The surface that this binder covered is a mostly helical face of a DUF86 domain-containing protein from Chloroflexota. It combines a patch of phenylalanines and other nonpolar side chains with basic residues, histidines and a run of acidic groups. The binder was a helical miniprotein of 69 residues that met this face with its second and third helices.

Target sequence: MSKKSPADYLRDLLQELDDIATFTSEGKPGFFTDAKTRKAVIRSYEVIGEIAKRLPDNLRNANPQVDWRKLIGFRDFLAHHYEEVILEFIWDAVDDLPALRATITKMLDDLVVGE

Starting binder sequence: MTPEARRFARRIRRLLDRAGDQGDRDAAYDAIFGAIDEYGDDLTDEMWDAIGRALARYLRKREEREARQ

Backbone model:
């Protein structure tokens, strides 16, 4: 019944990364002062974690440079630690997303081109 | 606090304190997400509190490092 391929999951993941980039485009002060922005970022991380769980094991294992453990666990972490002190830690994670996006883009290109 | 939670709290604090002293964000991520991955639903409220306290210490050390010239 499901028609969603690994490539479809990777496209969805890229969309969430682009959404986070949009939500955080005004920088750290905007993130720290806008609860709506924070909720949006958290929601996107929840979707990213769900996608990471659903990717085929062989695809994750072939790309160990991605910290899949962090992506999957970040949802649970955010559910327990929304205190102001934790906002710095969440913001640090956003700084790492461009490298993740580059990797996911290459994974998608490899799947499509390797046909 | 149970003996398991006490051991967990000491371990996570040690890892995060070392990461903070060394300015090593990757080690801090590894400590936190390694614990979440290892324990999953077995993380108790006490263990989650211990993670939060260790993280707060880590962030204070990082802020202090950044404030020094």

All structures and binding effects described here were predicted by computation, and none was measured. Each step made one or more substitutions in the incumbent, meaning the best design up to that point, and was judged against it.

The first step was W48D, in helix 3 of the binder, where the tryptophan lay against the target's D76, F77 and H80. Predicted binding was weaker. The model could not place this variant reliably, so there were no new contacts to inspect. A reasonable inference is that aspartate gave up the broad surface of the indole ring while bringing a negative charge toward the target's D76.

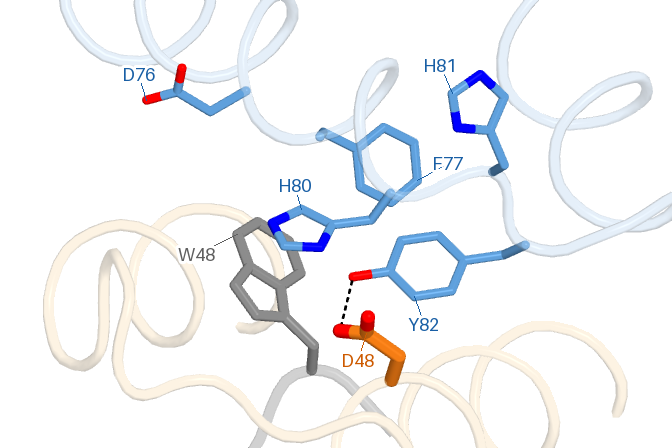
W48D near target D76, F77 and H80, with the old side chain in gray, the new one in orange and target residues in blue. Only one of the repeated predictions is pictured each time, with dashes for its possible hydrogen bonds; a bond that most other predictions lack is treated as absent in the text.

F33E changed a helix 2 phenylalanine that nestled among the target's K70, G73, F74, F77 and F89. This made predicted binding much weaker, and no dependable bound structure emerged. Although glutamate can pair with lysine, this site is largely aromatic, and stripping water from a carboxylate to put it there was probably costly.

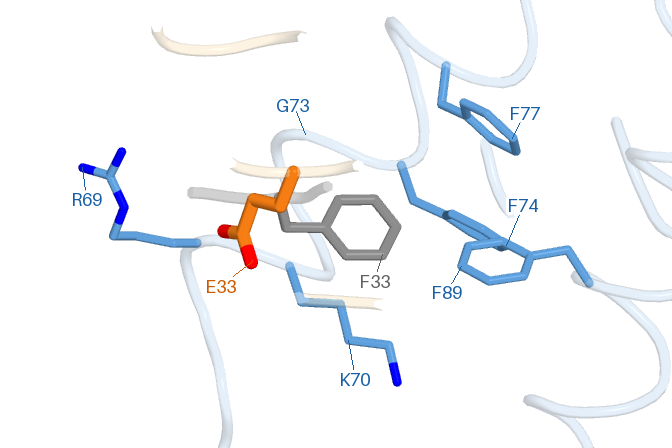
F33E among target K70, G73, F74, F77 and F89.

Next door, I32L replaced a binder isoleucine that touched the target's F77 and F89. Predicted binding was essentially unchanged, so the starting design remained the incumbent. Leucine reached the same rings, while the target's F89 gained contact with binder Y58 and L59 and lost it with binder F33. The site apparently tolerated a different shape with the same size and nonpolar character.

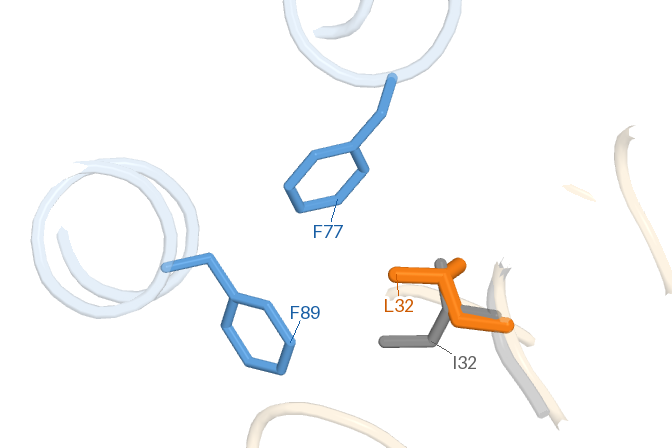
I32L beside target F77 and F89.

I32V+F33Q+I51V+G52L altered both of those helix 2 residues on the aromatic patch, along with two helix 3 residues that had no consistent contact with the target. The result was much weaker predicted binding, with no trustworthy placement of the binder. Losing the ring of binder F33 is a plausible cause, given F33E, but the four substitutions cannot be separated.

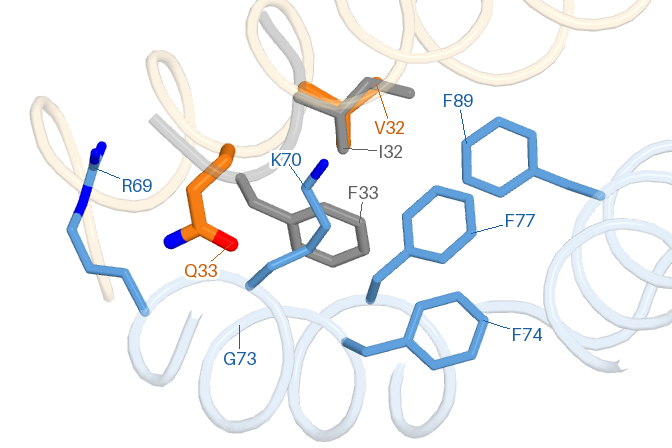
F33Q and I32V with target K70, G73, F74, F77 and F89.

In Y29F+D30Q+F33M+G52H, binder F33 and G52 changed again. They were joined by Y29, which rested on the target's K70 and F89, and D30, which formed a salt bridge with the target's R69. Predicted binding was again much weaker, and the arrangement of the complex was uncertain. Methionine is nonpolar but may be a poor stand-in for a flat ring, and neutral glutamine cannot make a salt bridge. Any of the four changes could have contributed.

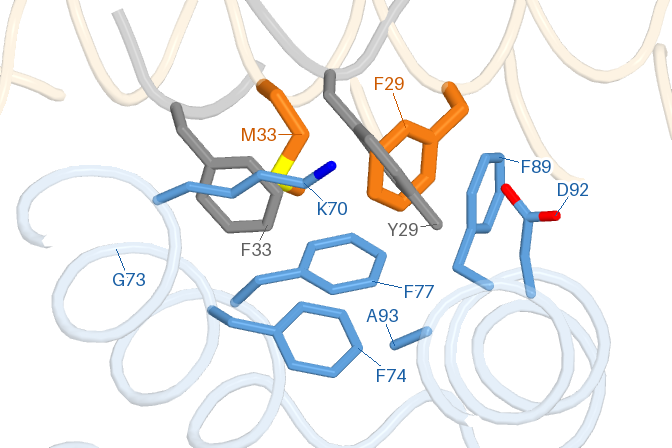
F33M and Y29F with target K70, F74, F77, F89 and D92.

G34S added a small side chain to helix 2, where the glycine only grazed the target's R69. Predicted binding stayed about level, and the substitution was not kept. Serine made the same glancing contact, suggesting that its hydroxyl had little to offer at this edge of the interface.

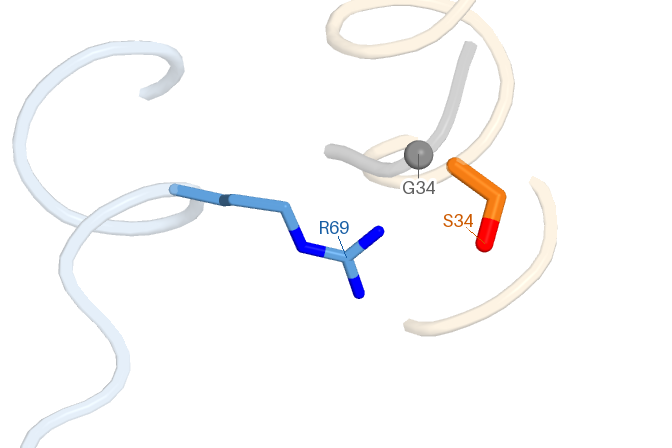
G34S next to target R69.

With F33N, the binder ring lying against the target's K70, G73 and phenylalanines became a short amide. Binding was predicted to be much weaker, and the model settled on no reliable complex. Because asparagine is neutral, charge alone cannot explain the losses at this position. The likelier common thread is the removal of a large aromatic surface.

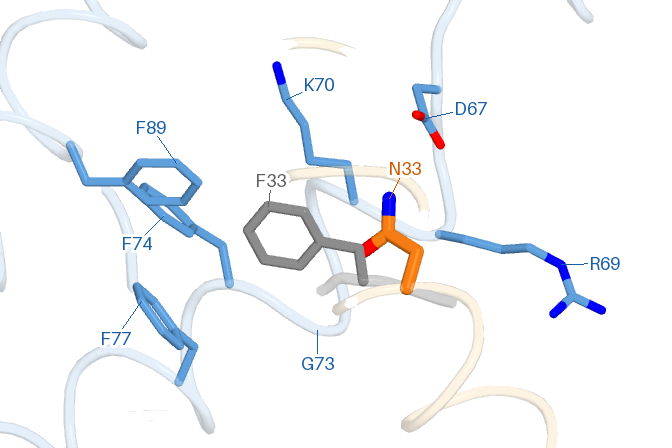
F33N among target K70, G73, F74, F77 and F89.

L55Y enlarged a helix 3 leucine that leaned on the target's F77 and F89. There was no appreciable change in predicted binding, and leucine stayed. The tyrosine touched the target's V85 and F89 and hydrogen-bonded to its D92. Binder I51 now met target F77, binder F33 reached target R69, and the backbone of binder W48 hydrogen-bonded to target H81. These additions brought no net benefit, for reasons the contacts do not reveal.

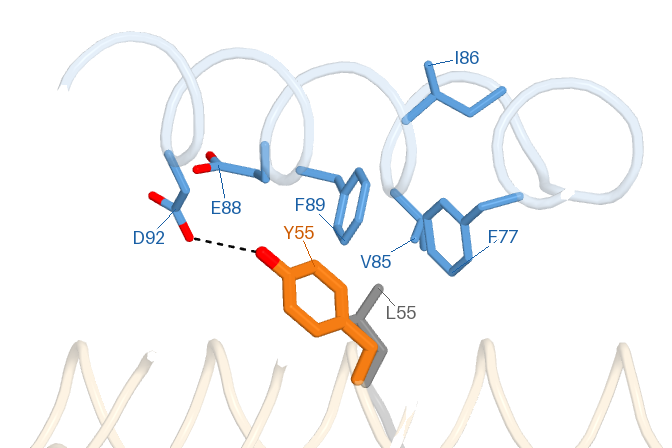
L55Y with target F77, V85, F89 and D92.

Y29D put an acid in place of the helix 2 tyrosine that lay against the target's K70 and F89. Predicted binding was stronger, and this variant became the incumbent. The aspartate gave up target F89 but stayed against K70 and formed a salt bridge with it. That pairing presumably outweighed both the lost ring contact and the nearby negative charge of the target's D67.

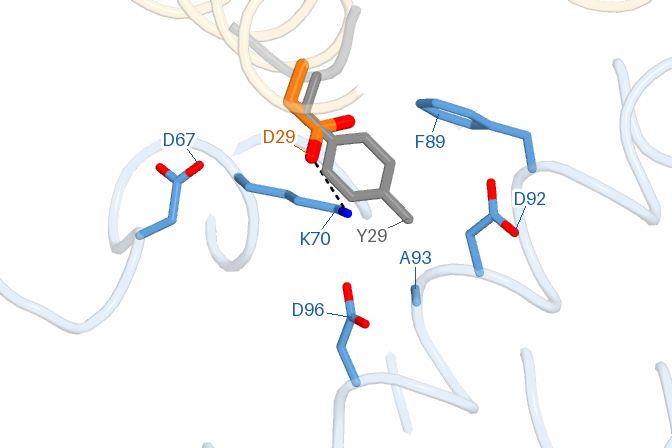
Y29D with target D67, K70 and F89.

E63R reversed the charge of a helix 3 glutamate that had no lasting contact with the target. It left predicted binding about where it was and was not carried forward. The arginine merely brushed the target's V85, a side chain that offers nothing to pair with a charge.

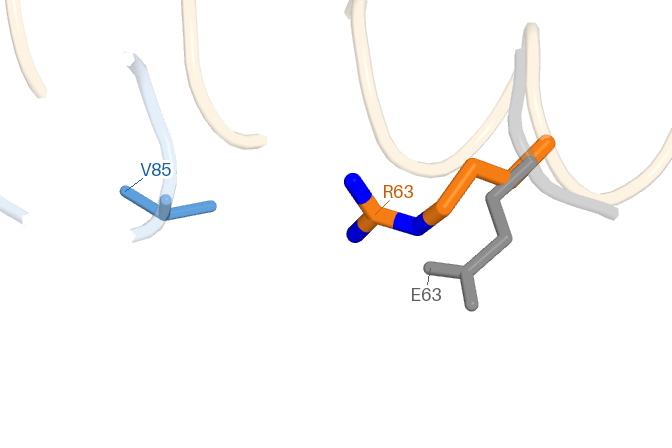
E63R near target V85.

Also in helix 3, I51Q replaced an isoleucine with no regular partner on the target. The step gave stronger predicted binding, so the incumbent now carried Y29D+I51Q. Glutamine formed a hydrogen bond with the target's H81. Its longer reach and polar tip probably turned an idle position into a useful one.

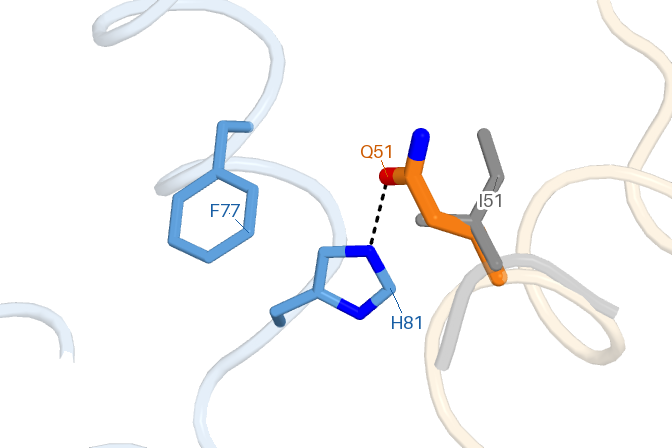
I51Q with target F77 and H81.

D24S+D29F+A35S+E63R exchanged the binder aspartate paired with the target's K70, plus three residues without steady target contacts: D24 in a loop, A35 in helix 2 and E63 in helix 3. Predicted binding became stronger, and all four substitutions entered the incumbent.

The new F29 spread across the target's K70, F89, D92 and A93, and R63 formed a salt bridge with the target's E88. Neither serine engaged the target. Binder R25 gained a salt bridge with target D95 and was no longer close to the positive target K70, although binder D26 now sat near the like charge of target D96. The broader packing at position 29 is an appealing explanation, but it was not tested alone. E63R, neutral earlier, may also have mattered in this setting.

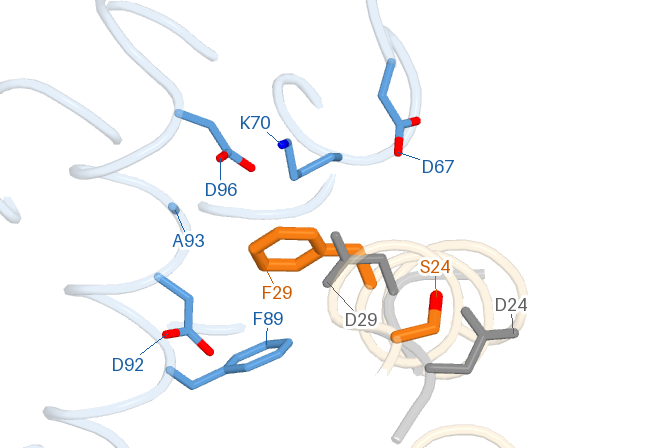
D29F and D24S with target K70, F89, D92, A93 and D96.

I32N placed an amide of similar size where the binder's isoleucine met the target's F77 and F89. Predicted binding came out much weaker. Asparagine still touched the same rings, so the list of partners does not explain the loss. Since leucine had been tolerated, the likely problem was a polar group shielded from water against a nonpolar surface.

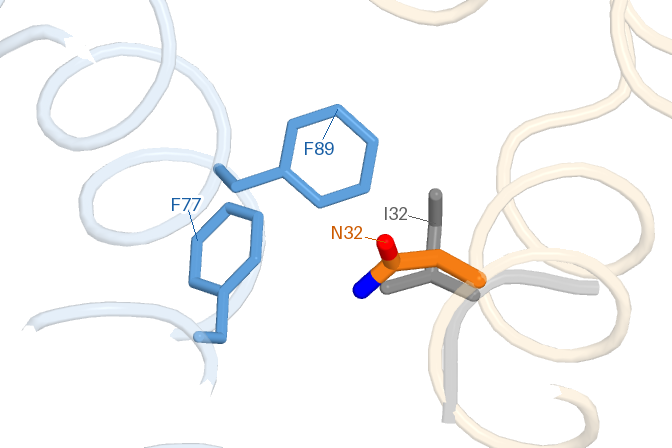
I32N beside target F77 and F89.

The next step was R25K+G34S+Q51I+K61R. Binder R25 had formed salt bridges with the target's D92, D95 and D96, and Q51 had its hydrogen bond to target H81. Binder G34 skimmed target R69, while K61 had no stable partner. Together, the changes made predicted binding much weaker.

Lysine lay against the target's D92 and hydrogen-bonded to its backbone, but kept a salt bridge only with D96. Isoleucine lost the hydrogen bond and scarcely reached target F77, and the other two positions behaved as before. Undoing the helpful I51Q probably hurt, as may the loss of arginine's wide guanidinium group, which can engage several acids at once.

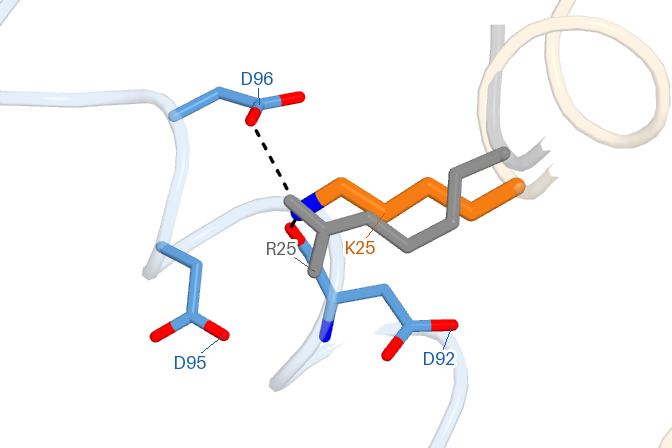
R25K facing target D92, D95 and D96.

A28I+F29L+L55Q+E66L involved both contacting helices. Binder A28 lightly touched target F89, F29 covered target K70, F89, D92 and A93, L55 sat on target F77, I86 and F89, and E66 lay near the like-charged target E88. Much weaker predicted binding followed, without a credible bound arrangement. Removing the ring at 29, making 55 polar or crowding 28 could each have disturbed the packing around the target's F89. Any relief of repulsion at binder position 66 was not enough to compensate.

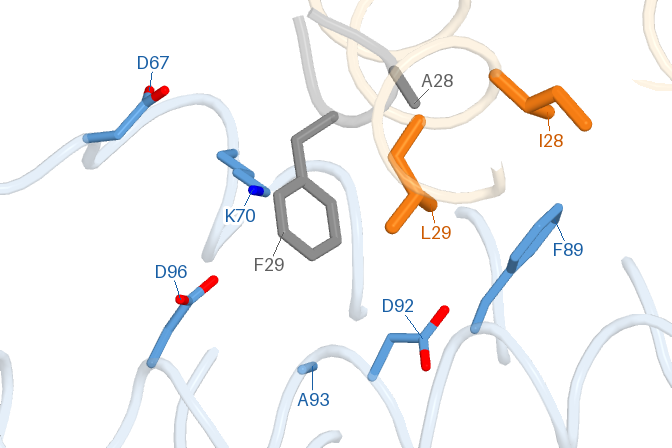
F29L and A28I with target K70, F89, D92 and A93.

R62I replaced the helix 3 arginine that made salt bridges with the target's E88 and D92. On its own, this made predicted binding much weaker. Isoleucine found no steady contact, and the design suffered even though binder L55 gained target V85 and binder D26 was no longer near target D96. A long, positive side chain appears to be important opposite these acids.

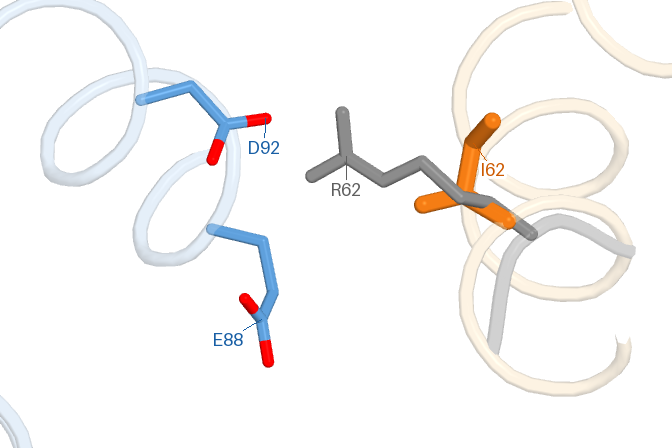
R62I opposite target E88 and D92.

R25L+F29Y+Q51E+L55F changed the binder arginine paired with target D92, D95 and D96, the ring spanning target K70, F89, D92 and A93, the glutamine bonded to target H81, and the leucine on target F77, I86 and F89. Predicted binding was much weaker, and the incumbent stood.

Binder L25 touched the target's F89 and D92 but could form no salt bridges, and Y29 reached only the target's K70 and F89. Binder E51 kept the hydrogen bond, while F55 retained the leucine's partners and added target H81. The contacts therefore point toward positions 25 and 29, although this step isolated neither.

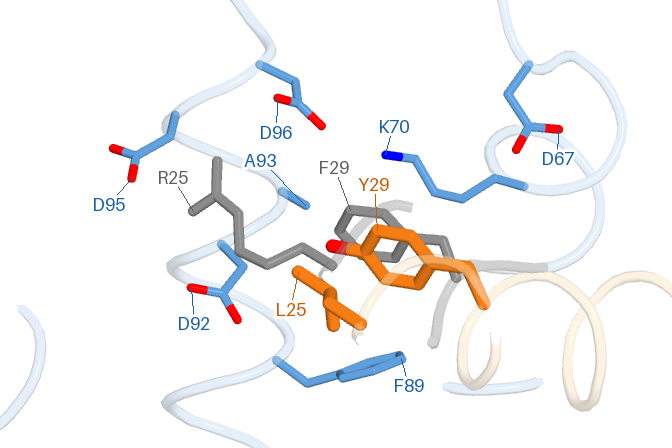
F29Y and R25L with target K70, F89, D92, D95 and D96.

The best design overall differed from the start by D24S+Y29F+A35S+I51Q+E63R, with position 29 having passed through aspartate on the way. Its predicted binding was much stronger than that of the starting design, and its interface was modelled with confidence.

Final binder sequence: MTPEARRFARRIRRLLDRAGDQGSRDAAFDAIFGSIDEYGDDLTDEMWDAQGRALARYLRKRREREARQ

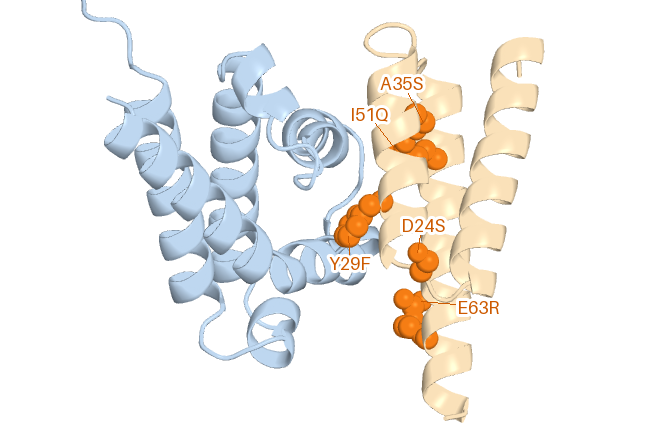
The whole final complex, with the target in pale blue, the binder in pale orange and the side chains that differ from the start as orange spheres.

Against this target, the predictions favor a nonpolar center laid over the target's F77 and F89. On the binder, that means phenylalanine at 33, an aliphatic residue such as isoleucine or leucine at 32, and leucine at 55, where tyrosine was also tolerated. Tryptophan at 48 extends the cover toward the target's H80 and H81. Binder position 29 allows more than one solution: aspartate paired with the target's K70 was preferred to tyrosine, and the best design had a broadly packed phenylalanine there.

Around that center, the predictions favor polar side chains with specific partners. These are glutamine at 51 for the target's H81, arginine at 62 for its E88 and D92, and, on the evidence of combined substitutions, arginine at 25 for its D92, D95 and D96. Arginine at 63 can also reach the target's E88, but gave no benefit alone. The changes to avoid are polar residues at binder positions 32 and 33, a small acid at 48, and removal of the arginines at 25 and 62 that face the target's acidic stretch.